The target is the ribonuclease P protein component from Moraxella.

Target sequence: MTNYHFGKSQRLLKPDEFRQVFDAPLKKVHGEHLLVFVQKNNTSHARLGLAITKKKLKRAVDRNYIKRITREAFRHASVEMGAVDVVLIIKKNYTKDWDMYAEIVKIFEKIKNSYPKTTPNKNLIPSENLTTNQQNNAQERTPC

Starting minibinder sequence: SIETKDLIQGLAALAAIDYSYYKERGAPEELLRKFEDIYKELEILLEKVEAGEETEEIREKVREYRRILYGLAREYEKVANQ

Modelled complex:
């Protein structure tokens, strides 16, 4: 339920939004065919930008396929990602043995593990019971 | 360095994104050609770096293309918003 609304707010669309991902320091994740850039953003959620070019993937059917499966994988992985912008590009030309989906999933798992969503549980509720030392008021259950 | 190769790939992707974005919005062919030329030049530099031929001259060219790329988009947006 939580990720069925992968809409425009979760996509990088404008050039300025893409450019901000490449501000220093440059953070990246390599796959065999894919290069993915990651940058913390000022929103409350993860966003995905796709830079799939004809020069790296000549057939439109293949470009549409990778876009579709990347968005699907991102919809699932982003539920547990922090507020990062993720830009995916193709660094190595298509080969028939390329398992696109497996590579995308592996990359997104790495990003999720490196940039976990912090839980806003307790939402900054002061831990007044902490002075009484009640067990685990959950304000420190951030998944760091 | 590894950072130079990755930066070139990122900048080439940005040039391609700018090309597509502005083409869909009816930008002049003159602007579109400039983005395409930047993309082609960055791909040439990438081939050299991947072949182990990275030099300070190449790193300087990459920084120059980055400035040109960012400047082109900014200048066009200023005019288009008038």
């Amino acid at each position: 339920m939580t990720n069925y609304h992968f809409g425009k707010s979760q996509r990088l669309l404008k050039p300025d939004e893409f450019r901000q991902v490449f501000d220093a320091p440059l953070k990246k994740v390599h796959g065999e065919h894919l290069l993915v850039f990651v940058q913390k953003n000022n929103t409350s959620h993860a966003r995905l930008g796709l830079a799939i070019t004809k020069k790296k993937l000549k057939r439109a059917v293949d470009r549409n396929y990778i876009k579709r499966i990347t968005r699907e994988a991102f919809r699932h992985a982003s539920v547990e990602m922090g507020a990062v912008d993720v830009v995916l590009i193709i660094k190595k030309n298509y080969t028939k043995d390329w398992d696109m989906y497996a590579e995308i999933v592996k990359i997104f798992e790495k990003i999720k593990n490196s940039y976990p969503k912090t839980t806003p549980n307790k939402n900054l509720i002061p831990s007044e019971n902490l002075t009484t030392n009640q067990q685990n008021n959950a304000q420190e259950r951030t998944p760091c | 360095s590894i950072e130079t190769k990755d930066l070139i790939q990122g900048l080439a992707a940005l040039a391609a994104i700018d090309y597509s974005y502005y083409k869909e919005r009816g930008a002049p062919e003159e602007l579109l050609r400039k983005f395409e030329d930047i993309y082609k030049e960055l791909e040439i530099l990438l081939e050299k770096v991947e072949a182990g031929e990275e030099t300070e001259e190449i790193r300087e060219k990459v920084r120059e293309y980055r400035r040109i790329l960012y400047g082109l988009a900014r200048e066009y947006e200023k005019v288009a918003n008038q």

The structures and binding outcomes described here are all computational predictions rather than measurements.

With the starting design as the reference, the first variant is Y21V, replacing a helix 1 tyrosine that lies against the target's Lys14 and Pro15. Predicted binding is reduced. Valine still meets Pro15 but loses Lys14, so the ring's reach probably matters more than the contacts that appear elsewhere.

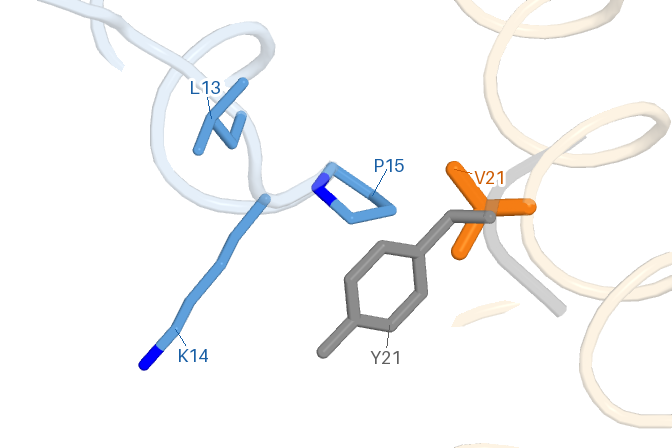
Y21V, with the old side chain in gray, the new one in orange, and target Leu13, Lys14 and Pro15 in blue. Dashes in these pictures mark polar contacts in a single prediction; the text follows the consensus of the predictions, so the two can differ.

D6E+L14E+I17E changes three helix 1 residues. Asp6 forms a salt bridge with target Lys28 and a hydrogen bond with His30, Leu14 sits against target Phe18, Arg19 and Phe22, and Ile17 meets target Phe18 and Ala51. Predicted binding is greatly reduced, and the binder can no longer be placed reliably. Burying two carboxylates against phenylalanines is the likely cause, though the mutations are not tested separately.

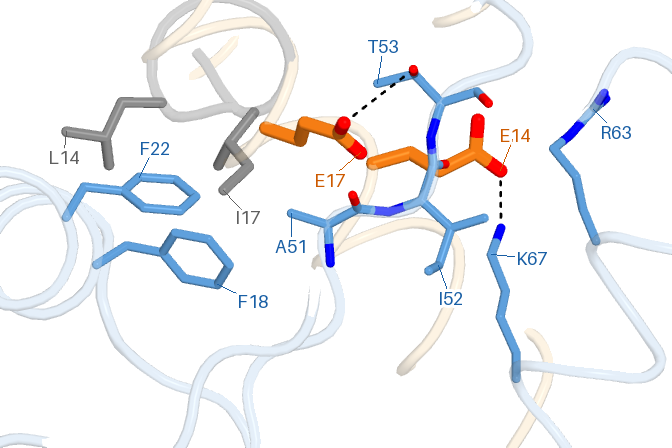
L14E and I17E, with target residues including Phe18, Phe22 and Ala51.

A73Y enlarges a helix 3 alanine that only grazes target Arg19. This leaves predicted binding essentially unchanged, and the reference keeps its alanine. The tyrosine reaches target Pro15, Asp16 and Arg19, but covering more surface here apparently adds little.

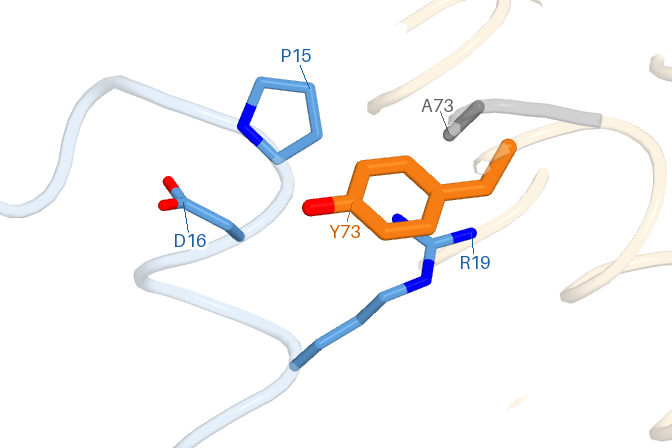
A73Y beside target Pro15, Asp16 and Arg19.

A16S adds a hydroxyl to a helix 1 residue in glancing contact with target Thr53. Predicted binding is about the same, and the mutation is not kept. Serine engages Thr53 just as lightly, suggesting that either small side chain will do.

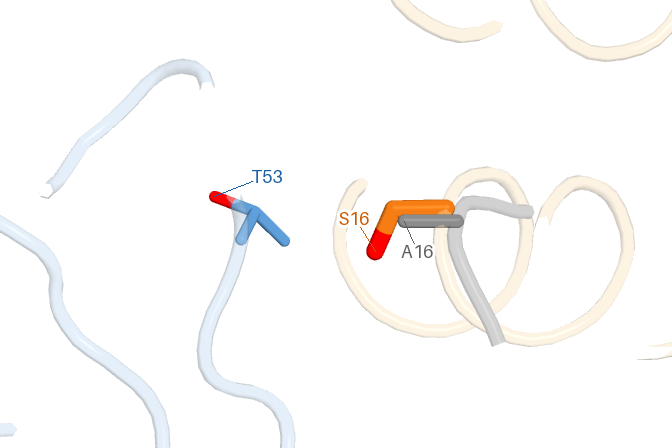
A16S next to target Thr53.

In helix 2, E36D shortens a glutamate with no persistent partner on the target. There is no appreciable change in predicted binding, so the reference stands. Asp36 pairs with target Lys55, while binder Arg66 pairs with target Asp23 and binder Ala16 settles against target Thr53. The new salt bridges may only repay the cost of taking their charges out of water.

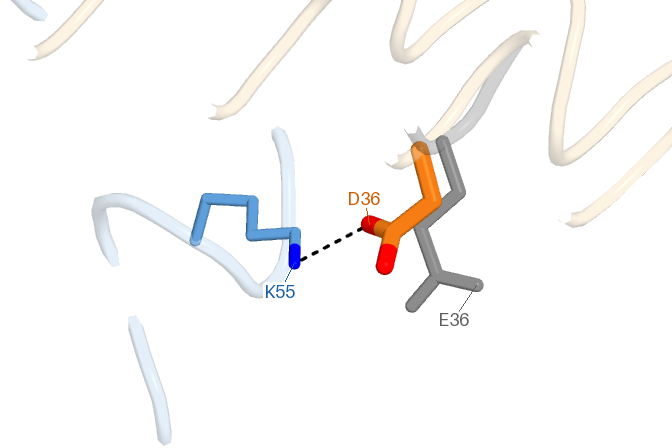
E36D with target Lys55.

Y22F+K40L+R66V spans all three helices. Tyr22 rests on target Pro15, Lys40 has no lasting contact, and Arg66 donates a hydrogen bond to the backbone of target Phe22. Together they sharply reduce predicted binding. The new phenylalanine keeps Pro15, but neither Leu40 nor Val66 engages the target, and binder Glu77 comes close to target Asp16. The lost hydrogen bond and the neighboring negative charges could both contribute.

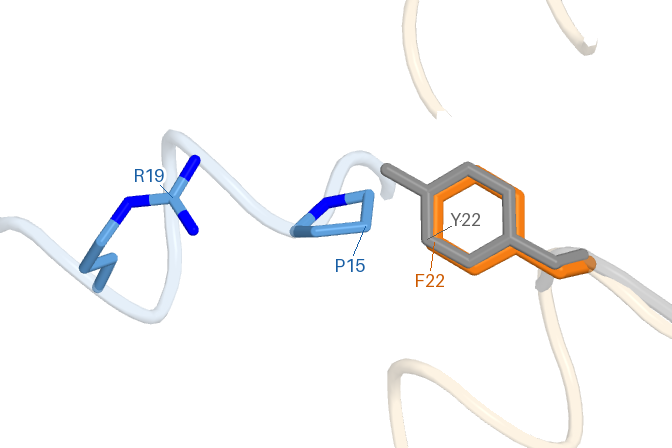
Y22F near target Pro15 and Arg19.

A13Y puts a ring on helix 1 where alanine contacts target Ile89. Predicted binding is reduced, even though tyrosine adds target Phe18, Ala51 and Val87 and a hydrogen bond to the Ala51 backbone. Those contacts do not explain the result; perhaps the bulk keeps the helix from seating comfortably.

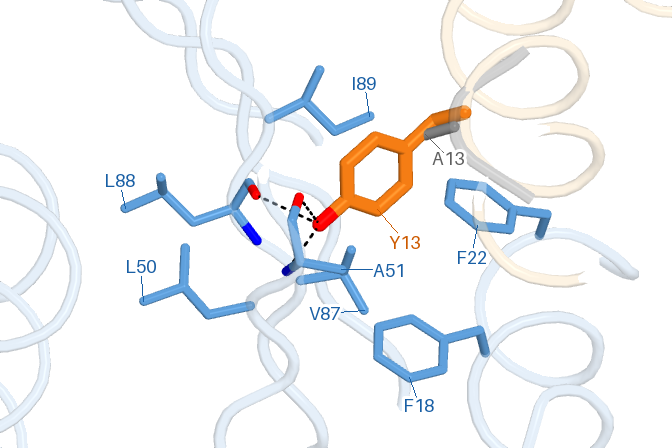
A13Y among target residues including Phe18, Ala51, Val87 and Ile89.

One turn earlier, Q9W replaces a glutamine that leans on target Leu35. Predicted binding is improved, and this variant becomes the reference. Tryptophan retains Leu35 and reaches target Lys56 and Lys91, its broad ring plausibly suiting both the leucine and the lysines' hydrocarbon stems. Binder Ile2 also picks up target Pro25, and binder Arg66 forms a salt bridge with target Asp23.

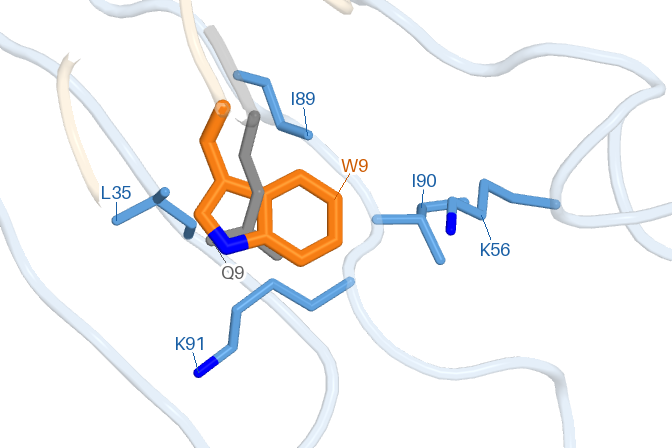
Q9W with target Leu35, Lys56, Ile89, Ile90 and Lys91.

W9Y+L14D+Y70E alters that tryptophan along with Leu14, now against target Pro15, Arg19 and Phe22, and helix 3's Tyr70, which lies along target Arg19 and hydrogen-bonds to Asp23. The result is a large reduction in predicted binding, with no trustworthy arrangement of the complex. As with L14E, an acid facing the hydrophobic patch is the natural suspect, though losing the Tyr70 ring may also count.

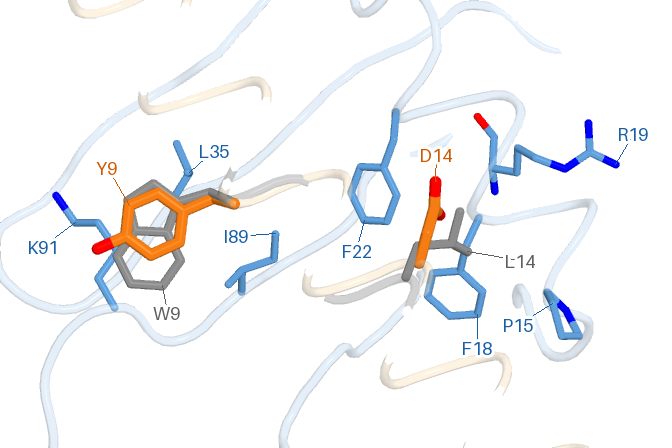
W9Y and L14D laid onto the earlier design's pose, with target residues including Phe18, Arg19, Phe22 and Leu35.

In W9Q+G10L+Y19H, the tryptophan reverts to glutamine, leucine replaces a glycine that skims target Phe22 and Phe37, and histidine replaces a helix 1 tyrosine with no regular contact. Predicted binding is strongly reduced. Leu10 meets both phenylalanines, but Gln9 keeps only target Leu35, and binder Ala13 loses its contact with target Phe22. Removing the ring probably costs something, and leucine may also wedge the helix outward.

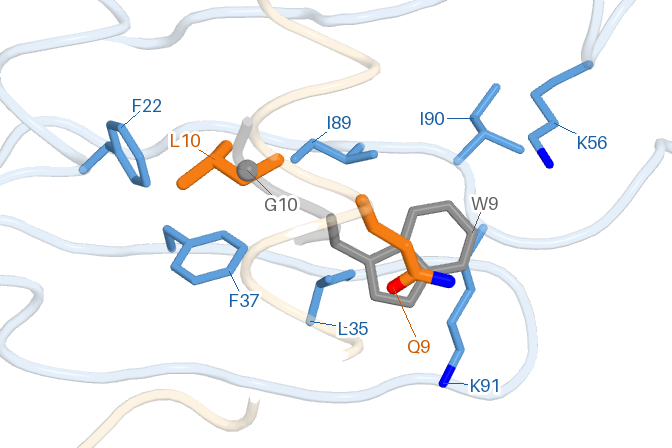
W9Q and G10L, with target residues including Phe22, Leu35, Phe37 and Lys91.

Y70F removes just the hydroxyl from the tyrosine that contacts target Arg19 and Asp23. This reduces predicted binding. The ring stays on Arg19, but the hydrogen bond to Asp23 is gone, which is the simplest explanation, although several helix 1 contacts also rearrange.

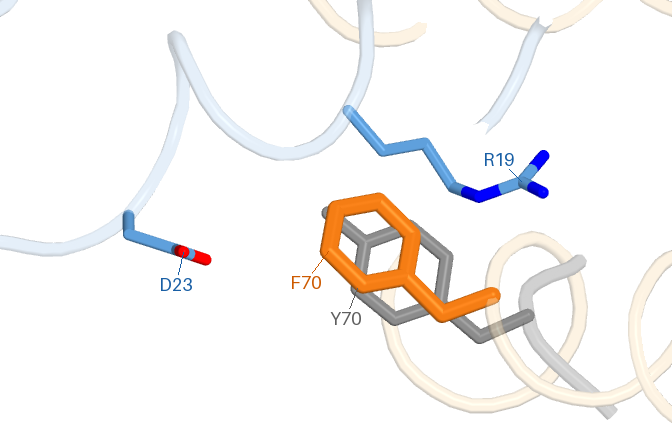
Y70F alongside target Arg19 and Asp23.

A13V adds two methyl groups to the alanine lying against target Phe22 and Ile89. Predicted binding is greatly reduced. Valine keeps both neighbors and adds target Ala51, so lost contacts are not the reason. Taken with A13Y, this suggests a close approach that suits alanine, with valine's branching near the backbone especially awkward in a helix.

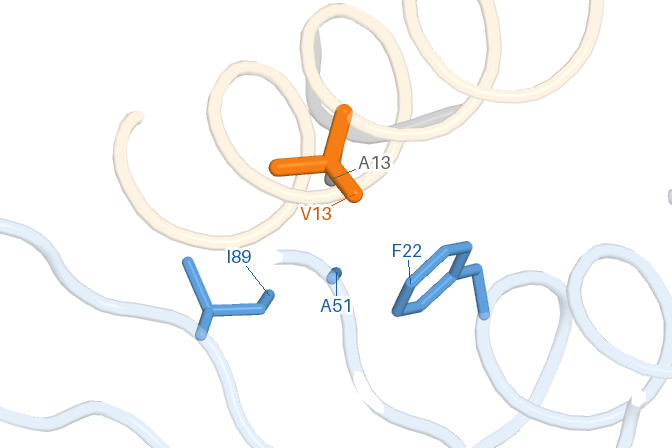
A13V with target Phe22, Ala51 and Ile89.

W9Y+G10A+L11N changes consecutive residues: Trp9 on target Leu35, Lys56 and Lys91, Gly10 just within reach of target Phe22 and Phe37, and Leu11, which has no stable partner. The combination improves predicted binding and becomes the reference. Tyr9 holds Leu35 and Lys91, Ala10 fits against both phenylalanines, and Asn11 stays out of contact, while binder Leu14 regains target Phe18. A methyl at position 10 may fill a space that leucine overfills, but no variant isolates it.

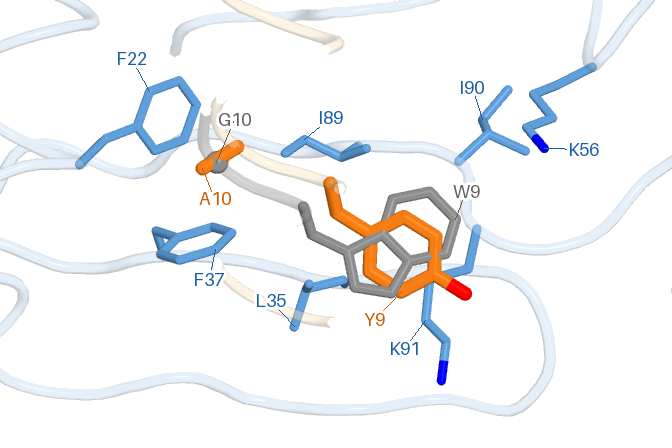
W9Y and G10A, with target residues including Phe22, Leu35, Phe37 and Lys91.

D6E+Y70F+Y76S involves the aspartate paired with target Lys28 and His30, the tyrosine on target Arg19, and a helix 3 tyrosine with no consistent contact. Predicted binding is improved, and all three mutations pass into the reference. Glu6 preserves the salt bridge and hydrogen bond and now also lies against His30, possibly thanks to its extra length. Phe70 keeps Arg19, and Ser76 stays clear of the target. Y70F alone was unfavorable earlier, but here Tyr70 had already lost its hydrogen bond to target Asp23, so the hydroxyl may have become dispensable.

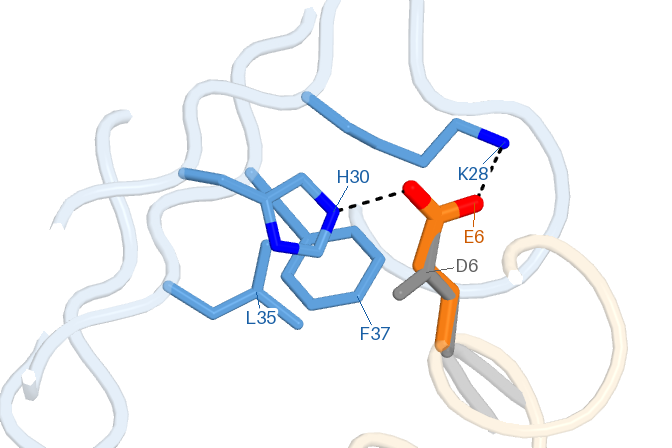
D6E with target Lys28, His30, Leu35 and Phe37.

E6Q+A13V+Y22F modifies that glutamate, the alanine against target Phe22 and Ile89, and the tyrosine on target Pro15. Here predicted binding is reduced. Gln6 hydrogen-bonds to target Lys28 and His30 but cannot form the salt bridge. Val13 again adds target Ala51, while binder Ala10 loses target Phe37 and the new phenylalanine leaves Pro15. Valine is a likely contributor given its effect alone, though the other mutations may share responsibility.

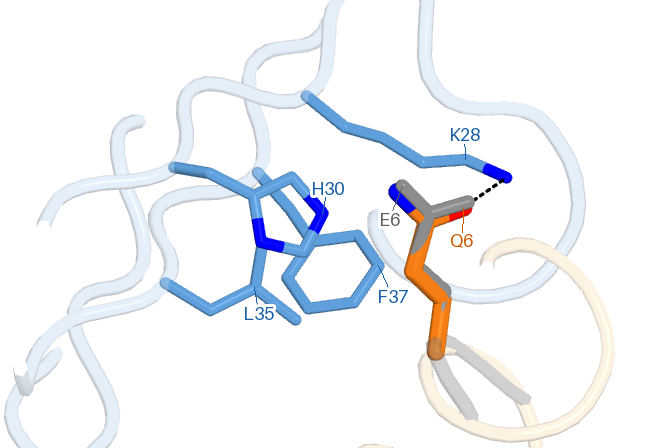
E6Q beside target Lys28, His30, Leu35 and Phe37.

E6H+Y21D+Y39Q replaces the same glutamate, Tyr21 on target Lys14 and Pro15, and helix 2's Tyr39 on target Lys55. A large reduction in predicted binding follows. His6 keeps a hydrogen bond to target His30 but has no salt bridge, Asp21 retains only Pro15, and Gln39 loses Lys55. Weakening three separate attachments probably adds up, and the loss of Lys14 echoes Y21V.

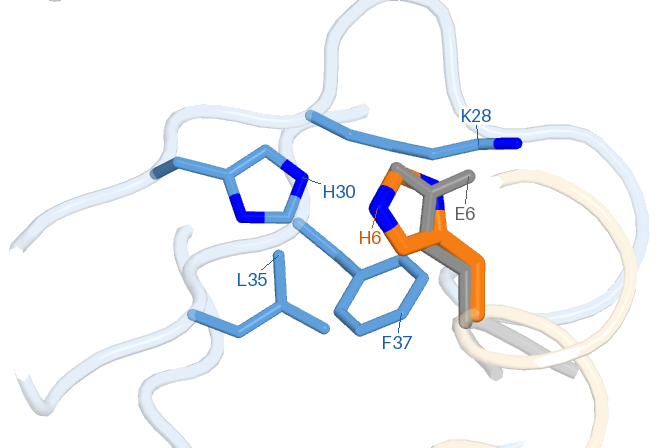
E6H near target Lys28, His30, Leu35 and Phe37.

A13V+L46Y+A73D changes Ala13 against target Phe22 and Ile89, a helix 2 leucine without a settled contact, and Ala73 at the fringe of target Arg19. Predicted binding is sharply reduced. Val13 keeps only Phe22, and Tyr46 merely brushes target Lys56 and Lys91. Asp73 meets Arg19 but sits near the like charge of target Asp16, and binder Ala10 again loses target Phe37. Poor seating around valine, compounded by repulsion, is a plausible reading.

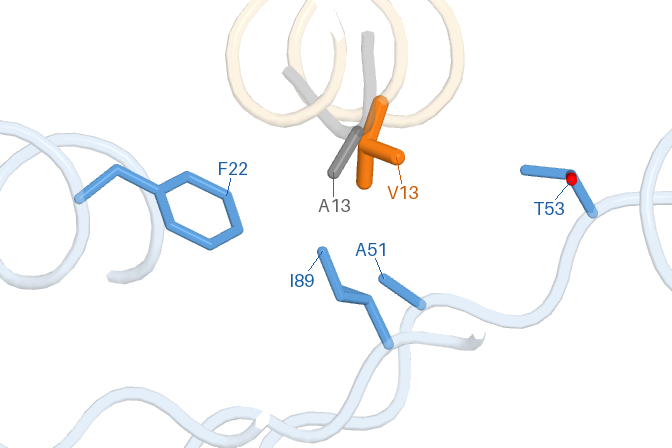
A13V among target Phe22, Ala51, Thr53 and Ile89.

The best design overall carries D6E+Q9Y+G10A+L11N+Y70F+Y76S, and its predicted binding is greatly improved over the start, with a confidently modelled interface.

Final sequence: SIETKELIYANAALAAIDYSYYKERGAPEELLRKFEDIYKELEILLEKVEAGEETEEIREKVREYRRILFGLARESEKVANQ

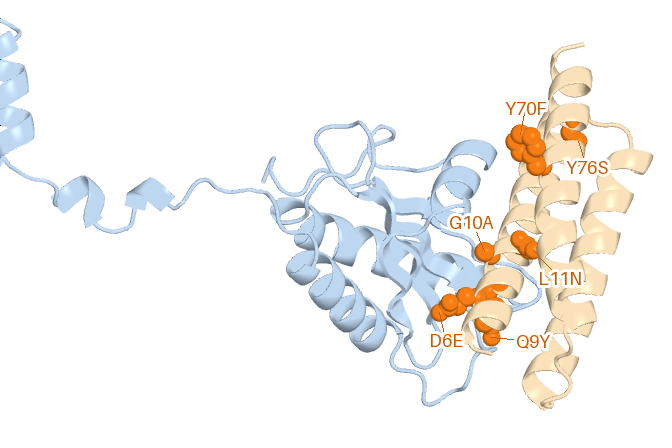
The final complex, with the target in pale blue, the binder in pale orange, and side chains that differ from the start as orange spheres.

The predictions favor a binder that lays a closely fitted hydrophobic face of helix 1 across the target's Phe18, Phe22, Phe37 and Ile89. That means alanine at binder position 13, probably alanine at 10, and larger nonpolar side chains such as Leu14 and Ile17 beside them. Aromatic rings are favored on either side, at position 9 against target Leu35 and Lys91 and at position 21 against target Lys14 and Pro15.

Around this core, the best-predicted arrangement pairs binder Glu6 with target Lys28 and His30, and binder Arg66 with target Phe22 and Asp23. It also keeps rings at positions 39 and 70 against target Lys55 and Arg19, although the evidence for these outer positions comes mostly from combined mutations. The predictions argue against enlarging position 13, shortening position 21, or removing the hydroxyl at 70 while it holds a hydrogen bond, and less directly against acids at 14 and 17 or bulk at 10. Extra contacts at positions 36 and 73 bring no predicted gain, so fit along helix 1 appears to matter more than a wider interface.